Side-chain choices for a minibinder against a Deinococcus pilin

The binder covers one face of a long helix in a Pilin A4 domain-containing protein from Deinococcus, along with the loop that follows it and a nearby acidic stretch. This surface mixes charged side chains with threonines, tyrosines and small nonpolar patches.

Target sequence: MSRSPLLLMTFPVLLASCSGTFEAHNEKRARQLRHDNALYFRTQCVTALERARATATPQQLPAGLNGQPCTSALLGDYALSDDMAATVKASVVTLDPQRLSDYTVTVTSLNDETFRYVDRGDAEAAAEQAGTYTEAAPDVTSEDTDSSTLNVQEQTP

Starting minibinder, 87 residues: GIKIEVDFENFTEEDLEEIMEEIKEQVKGMSPEEIKKEIIEFMNELHESEQEFAKEIGGKNMGAVKKGKYNTVKIIKHIARYLKKLQ

In silico complex, binder last:
Amino acid sequence: MSRSPLLLMTFPVLLASCSGTFEAHNEKRARQLRHDNALYFRTQCVTALERARATATPQQLPAGLNGQPCTSALLGDYALSDDMAATVKASVVTLDPQRLSDYTVTVTSLNDETFRYVDRGDAEAAAEQAGTYTEAAPDVTSEDTDSSTLNVQEQTP
Amino acid sequence: GIKIEVDFENFTEEDLEEIMEEIKEQVKGMSPEEIKKEIIEFMNELHESEQEFAKEIGGKNMGAVKKGKYNTVKIIKHIARYLKKLQ
Repeated sequence: MSRSPLLLMTFPVLLASCSGTFEAHNEKRARQLRHDNALYFRTQCVTALERARATATPQQLPAGLNGQPCTSALLGDYALSDDMAATVKASVVTLDPQRLSDYTVTVTSLNDETFRYVDRGDAEAAAEQAGTYTEAAPDVTSEDTDSSTLNVQEQTP
Repeated sequence: GIKIEVDFENFTEEDLEEIMEEIKEQVKGMSPEEIKKEIIEFMNELHESEQEFAKEIGGKNMGAVKKGKYNTVKIIKHIARYLKKLQ
């Protein structure tokens, strides 16, 4: 039983299968899939930005990335693929011109939902070193706040 | 390279602290350039491992897939912060 998910099974295809009364259910699944794709894309973009910043010397993002999508060639090998970009309507990386180590990712789903991630890394690091770290509410400005992992962090300290 | 097992689904702040301590131990004695290389390789391996985890779980447990992705971002952010301090 548990090994079946590891096989060549087409699990995603089964979710997309059509039948009579399933048409309304499939529309709901499609909306949920587009929602989840945007959250996934945002997470992958944040990972790409962190990997790109870590690789750079100094550890900063290129200024030209400001206003660009997560597929920008300025991310080099870490740029998200066009196939992944097709799962969302748009992505925009925003840099603070005074602090090129800080960024915001804004992703627009194919449902026109907006999900943001705001990097406050320097502020978080300073708070942790001072021993006064209290998790500020995650800076989530999405219309849907299904970023449960970040919200759970508020309960840990 | 850096070899650390990560539980993408059941990840806590204590686990994050343990991972960071383990990274520091495994790079102990390396030059700054070697540390940067090893950390970048670990980030790439962690990213690939999370993608494999998400693929394996798939539609069975979307909650676990979401948790794994956010936990991976959290780890990568802390590693990147650590690397910045080494500069």

The binder meets this surface with its second and third helices. All structures and binding effects described here are predicted by computation, and none was measured in a laboratory. Each candidate is compared with the baseline, meaning the best design so far.

1. What happens when the binder takes E56F in helix 2 and K60F in the following loop? Prediction: The effect is neutral, and the starting design remains the baseline. Neither position has a steady target contact before or after. The pose shifts, giving binder K77 salt bridges to target E50 and D119 but also bringing it near the positive target R53, changes that may offset each other.

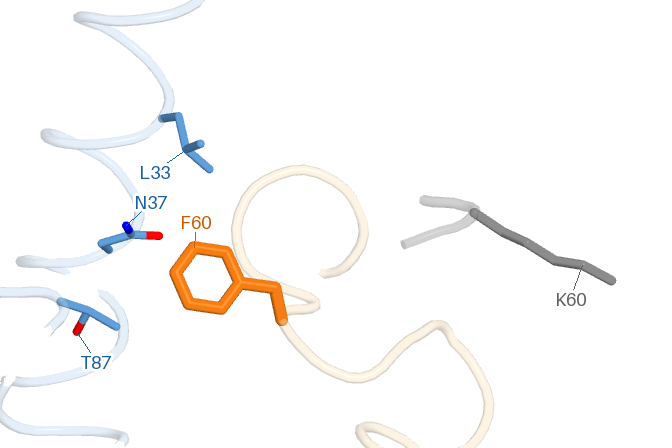
K60F with target L33, N37 and T87, the old binder laid onto the new pose, showing the old side chain in gray, the new in orange and target residues in blue. Only one of the repeated predictions is pictured each time, with dashes for its possible hydrogen bonds; the discussion ignores those that don't recur across predictions.

2. How does a candidate with I76F and A80Y, both in helix 3, compare? Prediction: It is far superior by the score and becomes the baseline. F76 keeps the isoleucine's packing against target T47 and E50 and also reaches R51. Where A80 only grazes target E50 and R53, Y80 rests against R53, A54 and Q59. The pose shifts, and binder K77 gains a salt bridge to target D119 while some packing elsewhere is lost. The rings probably help by covering the hydrocarbon portions of long polar side chains, though their separate shares are unknown.

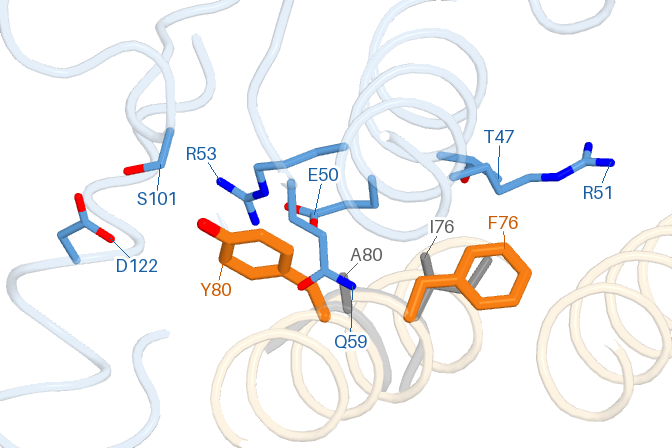
I76F and A80Y with target T47, E50, R51, R53 and Q59.

3. What follows from N44Q in helix 2 and V65W in helix 3? Prediction: The predicted effect is negative, so neither mutation is kept. Binder position 44 still hydrogen-bonds to target R51, and position 65 still lies against target Y40. However, the pose moves, and binder H47 loses its hydrogen bond to R51, while new contacts form with target T47 and T55. The larger side chains may disturb the fit, but the contacts give no clear cause.

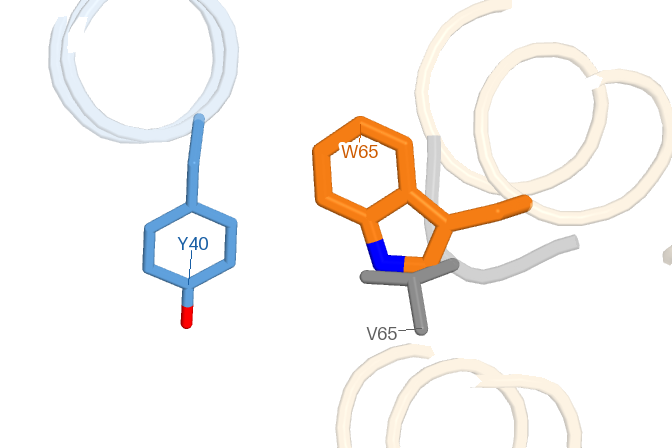
V65W with target Y40.

4. Suppose helix 3 carries K66I and Y70E: what is the result? Prediction: The effect is large and positive, making this the baseline. K66, paired with target D36 in the starting design, has no steady partner in the outgoing baseline, whereas I66 nestles against target D36, L39 and Y40. Position 70 stays at the fringe, near target T43. In the shifted pose, binder M62 also meets target D36, and binder K36 engages target A54 and T55. Nonpolar packing at 66 is a plausible cause, although Y70E may contribute.

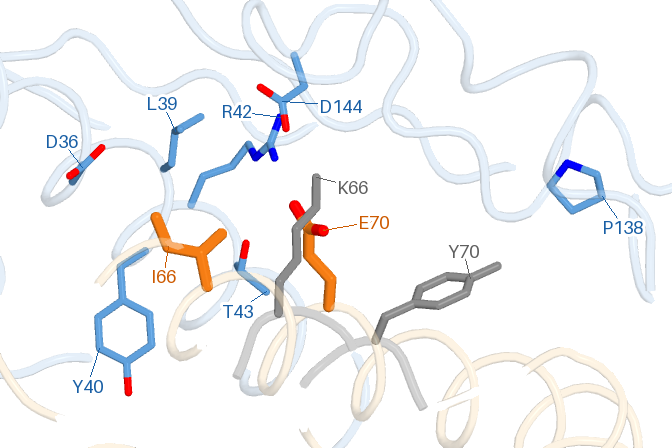
K66I and Y70E with target D36, L39, Y40, R42 and T43.

5. Where does a candidate with F53K in helix 2 and K69Q in helix 3 rank? Prediction: It is about level with the baseline, which stays. Position 53 has no lasting target contact in either form. Q69 retains the lysine's packing against target Y40, T43 and Q44 but gives up T47, suggesting that neither that contact nor the positive charge is essential.

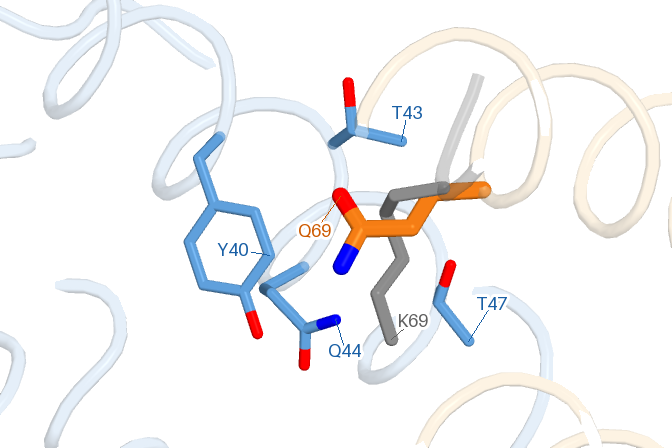
K69Q with target Y40, T43, Q44 and T47.

6. What do F53W in helix 2 and L83T near the end of helix 3 do? Prediction: The score hardly moves, and neither is carried forward. W53 does not engage the target. T83 replaces the leucine's glancing contacts with a hydrogen bond to target Q59. Binder K69 also gains a bond to target Q44, while binder K36 loses one to the backbone of target A54. Added hydrogen bonds need not bring a net gain.

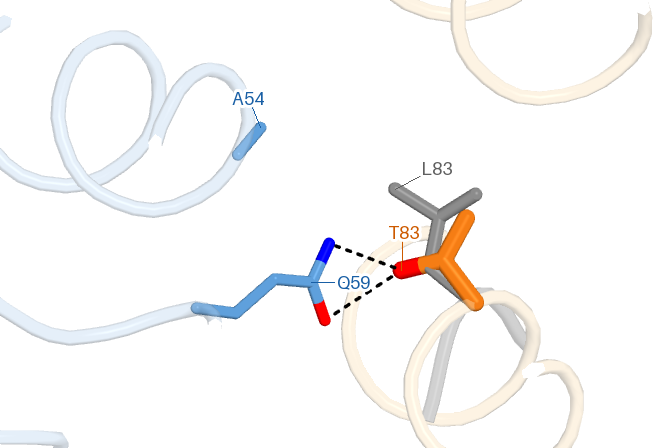
L83T with target A54 and Q59.

7. How does helix 3 respond to F76Q and Y80D? Prediction: The candidate is far inferior by the score and is set aside. In the baseline, F76 covers target T47, E50 and R51, while Y80 lies against target R53 and G121 and hydrogen-bonds to D122. The mutant cannot be placed reliably on the target, so its contacts are unknown. Losing both rings probably removes important packing, and the aspartate may be repelled by nearby acidic target residues.

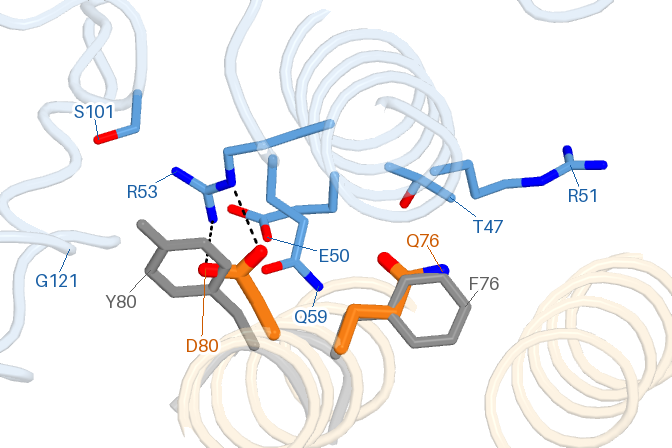
F76Q and Y80D with target T47, E50, R51, R53 and G121.

8. What is the effect of E56I in helix 2 with I66L in helix 3? Prediction: There is little change, and the baseline holds. Position 56 again has no steady partner. L66 keeps contact with target L39 and Y40 but not D36, and binder K69 gains a hydrogen bond to target Q44. Either aliphatic side chain seems to suit the nonpolar patch.

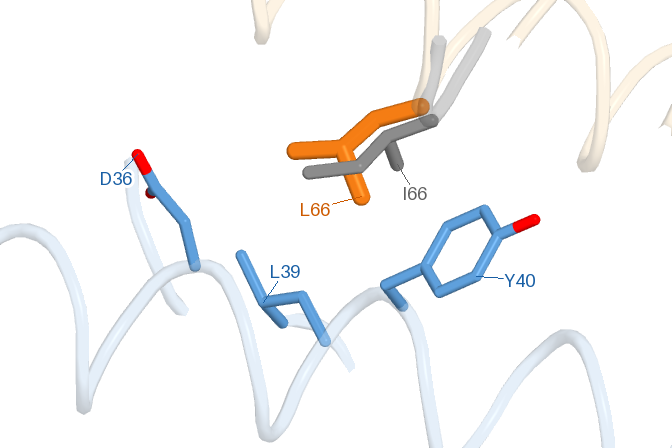
I66L with target D36, L39 and Y40.

9. How does E56Q in helix 2 fare alongside K69R in helix 3? Prediction: The pair is roughly neutral and is not adopted. Q56 forms no stable target contact. R69 lies against target Y40, T43, Q44 and T47 as the lysine does, and adds a hydrogen bond to T47. Binder K36 loses its bond to the target A54 backbone, which may cancel any gain.

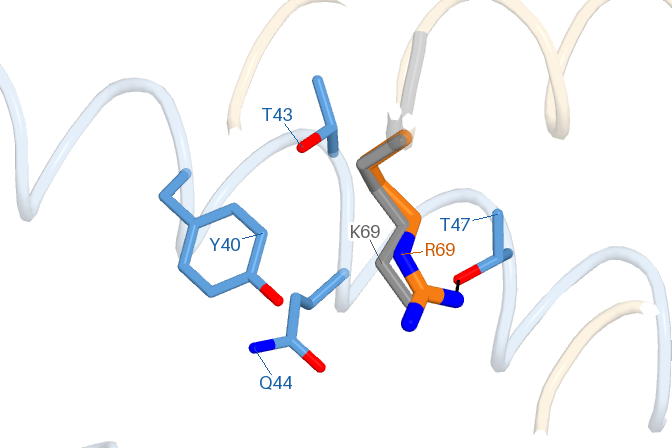
K69R with target Y40, T43, Q44 and T47.

10. What comes of the neighboring helix 2 mutations Q51N and E52N? Prediction: The candidate about ties the baseline, which is retained. Binder Q51 only brushes target Y40 and Q44, the shorter N51 has no steady contact, and position 52 has none either way. Binder R81 loses its contacts with target Y133, apparently at little cost.

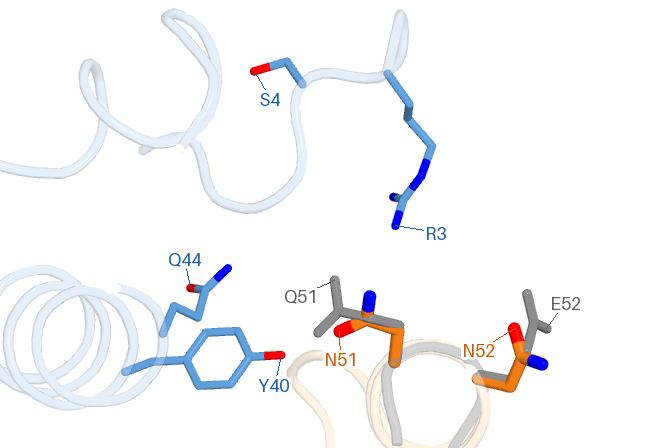
Q51N and E52N with target R3, S4, Y40 and Q44.

11. What if helix 3 takes two serines, K69S and L83S? Prediction: The predicted effect is positive, and both enter the baseline. K69 stretches across target Y40, T43, Q44 and T47, whereas S69 keeps the Y40 contact and hydrogen-bonds to T43 and Q44. S83 bonds to target Q59, which the leucine only skims. Elsewhere, binder E50 gains a bond to target Q44, and binder M43 reaches target E50. Since T83 makes a Q59 bond without evident benefit in candidate 6, a small hydroxyl side chain at 69 is the likelier contributor, though it is not tested alone.

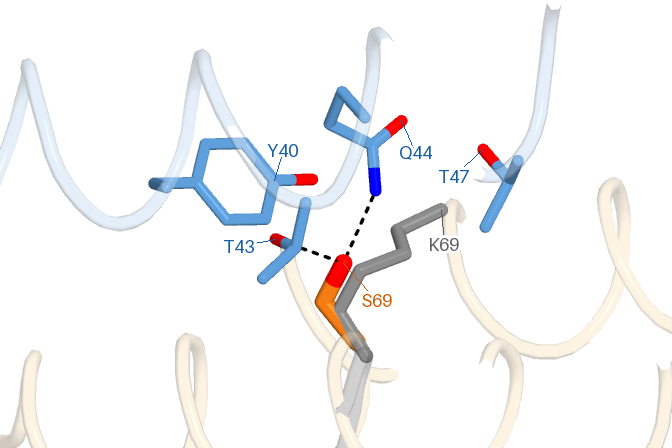
K69S with target Y40, T43, Q44 and T47.

12. How do S69F and E70V, adjacent in helix 3, affect the design? Prediction: Their effect is strongly negative, and the baseline stands. F69 touches target Y40, T43 and Q44 but cannot make the serine's hydrogen bonds, and V70 loses the glutamate's faint contact with target R42 and T43. The recently gained contacts of binder E50 and M43 disappear too. A rigid nonpolar ring may crowd a polar site that accommodates flexible lysine, glutamine and arginine, but E70V could share the blame.

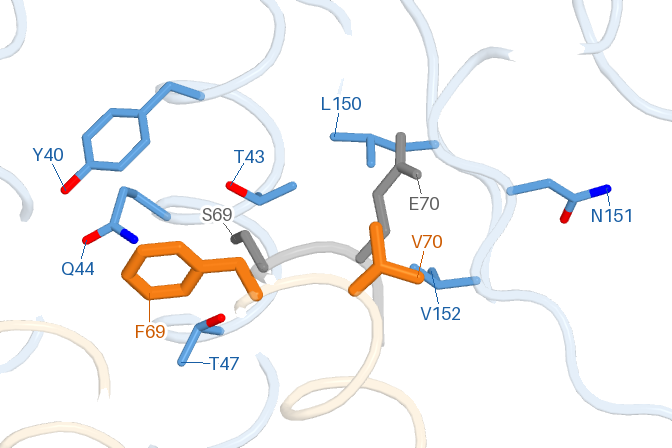
S69F and E70V with target Y40, T43, Q44 and T47.

13. Where do Q51H in helix 2 and F76M in helix 3 leave the design? Prediction: It is about equal by the score, so the baseline is unchanged. Binder Q51 now hydrogen-bonds to target Y40 and Q44, while H51 scarcely reaches Y40. M76 covers target T47, E50 and R51 just as the phenylalanine does, which suggests that nonpolar reach matters more here than aromaticity.

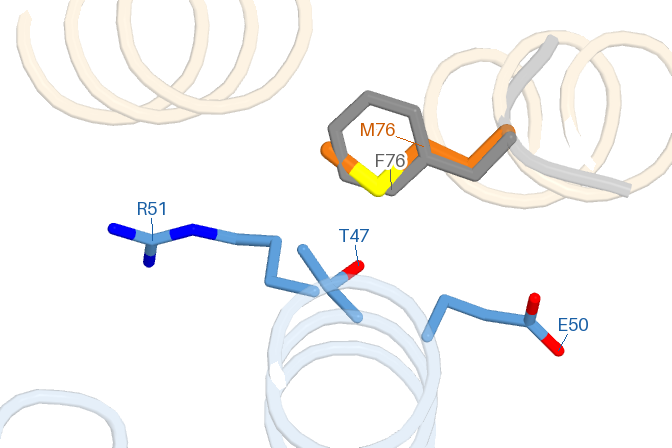
F76M with target T47, E50 and R51.

14. What results from H47F in helix 2 and Y80R in helix 3? Prediction: No clear difference emerges, and neither is kept. F47 stays against target R51 without the histidine's hydrogen bond. R80 trades the tyrosine's contacts with target Q59, G121 and D122 for salt bridges to E50 and D119 and a bond to the S101 backbone. It still lies against target R53, now as a like charge. That repulsion, and the loss of binder K36's hydrogen bonds, may balance the gains.

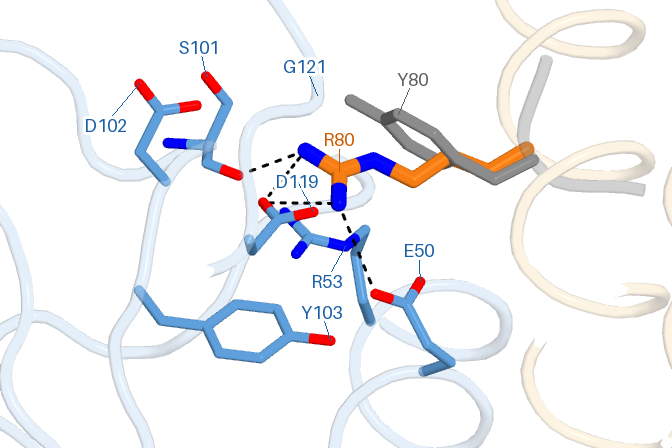
Y80R with target E50, R53, S101 and D119.

15. How does helix 2 perform with N44D and H47Y? Prediction: The effect is essentially neutral, leaving the baseline in place. D44 turns a hydrogen bond with target R51 into a salt bridge. Y47 leans on target T47 and R51 but lacks the histidine's bond to R51. Binder K36, Q51 and T72 also lose contacts, perhaps offsetting the new charge pair.

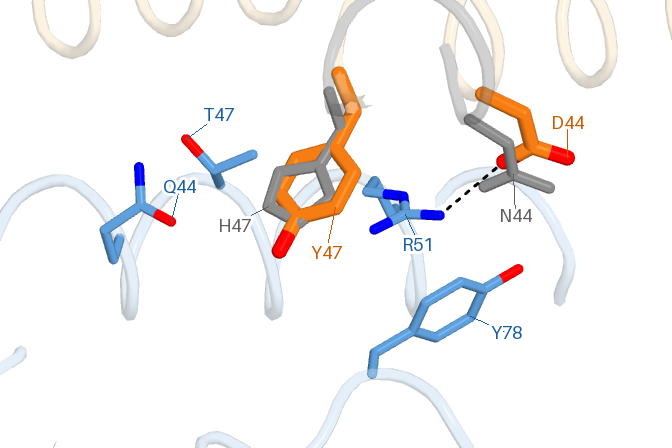
N44D and H47Y with target Q44, T47, R51 and Y78.

16. What happens with K36I and M43K, both in helix 2? Prediction: The candidate scores much like the baseline and does not replace it. I36 gives up the lysine's hydrogen bonds to target T57 and the backbone of T55 and A56. K43 only grazes target E50, R51 and A54, where the methionine packs. The contacts do not explain why these losses cost so little.

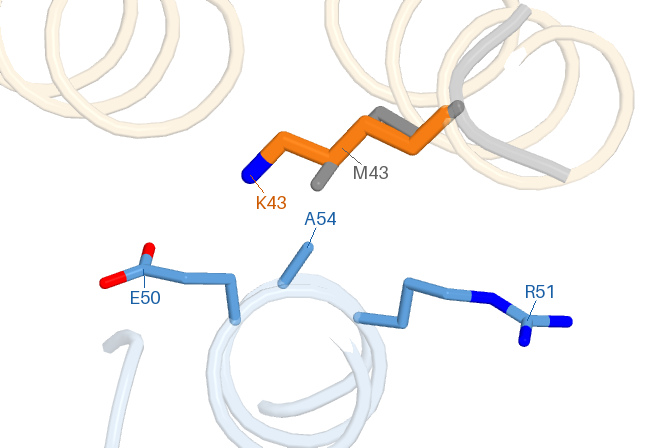
M43K with target E50, R51 and A54.

17. How does a candidate with I40K and M43Y in helix 2 compare? Prediction: It is on a par with the baseline, which is kept. K40 holds the isoleucine's contact with target T55 but not A54, and Y43 takes over the methionine's packing against target E50, R51 and A54. Binder K36, Q51 and T72 lose contacts, yet this part of helix 2 appears to accept varied side chains.

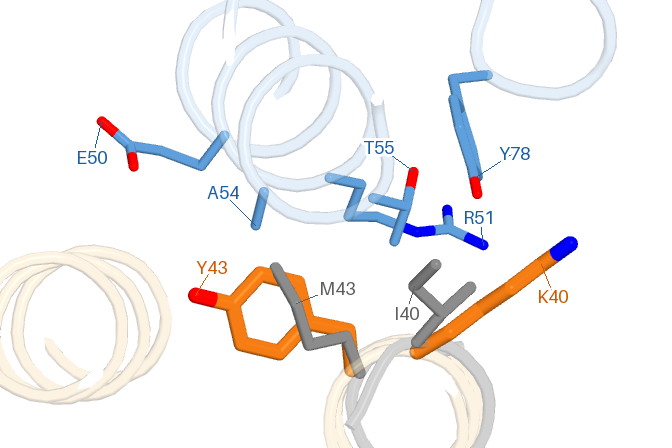
I40K and M43Y with target E50, R51, A54 and T55.

The best design overall is candidate 11, which carries K66I, K69S, Y70E, I76F, A80Y and L83S. It is far superior to the starting design by the score, and its interface is predicted with confidence.

Final sequence: GIKIEVDFENFTEEDLEEIMEEIKEQVKGMSPEEIKKEIIEFMNELHESEQEFAKEIGGKNMGAVIKGSENTVKIFKHIYRYSKKLQ

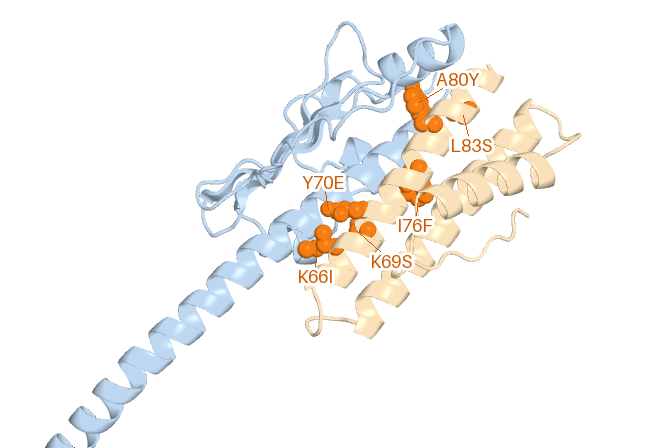
The final complex, with the target in pale blue, the binder in pale orange and the side chains that differ from the start as orange spheres.

The predictions favor a binder whose helix 3 carries the interface. Position 66 suits isoleucine or leucine against target L39 and Y40. Position 69 does best with serine, bonding to target T43 and Q44. Position 76 suits phenylalanine or methionine across target T47, E50 and R51, and position 80 a large side chain with a polar tip, tyrosine or arginine, beside target R53. Because the mutations come in pairs, these individual preferences are inferences.

Around that core, binder S83 bonds to target Q59, and binder K77, R81 and K85 form modelled salt bridges with target E50, D119, E124 and E128, although these basic positions are never varied. Helix 2 adds more forgiving contacts around target R51 and T55, while binder positions 52, 53, 56 and 60 offer no evident gain. The combinations to avoid, by these predictions, are glutamine at 76 with aspartate at 80, phenylalanine at 69 with valine at 70 and, less severely, glutamine at 44 with tryptophan at 65.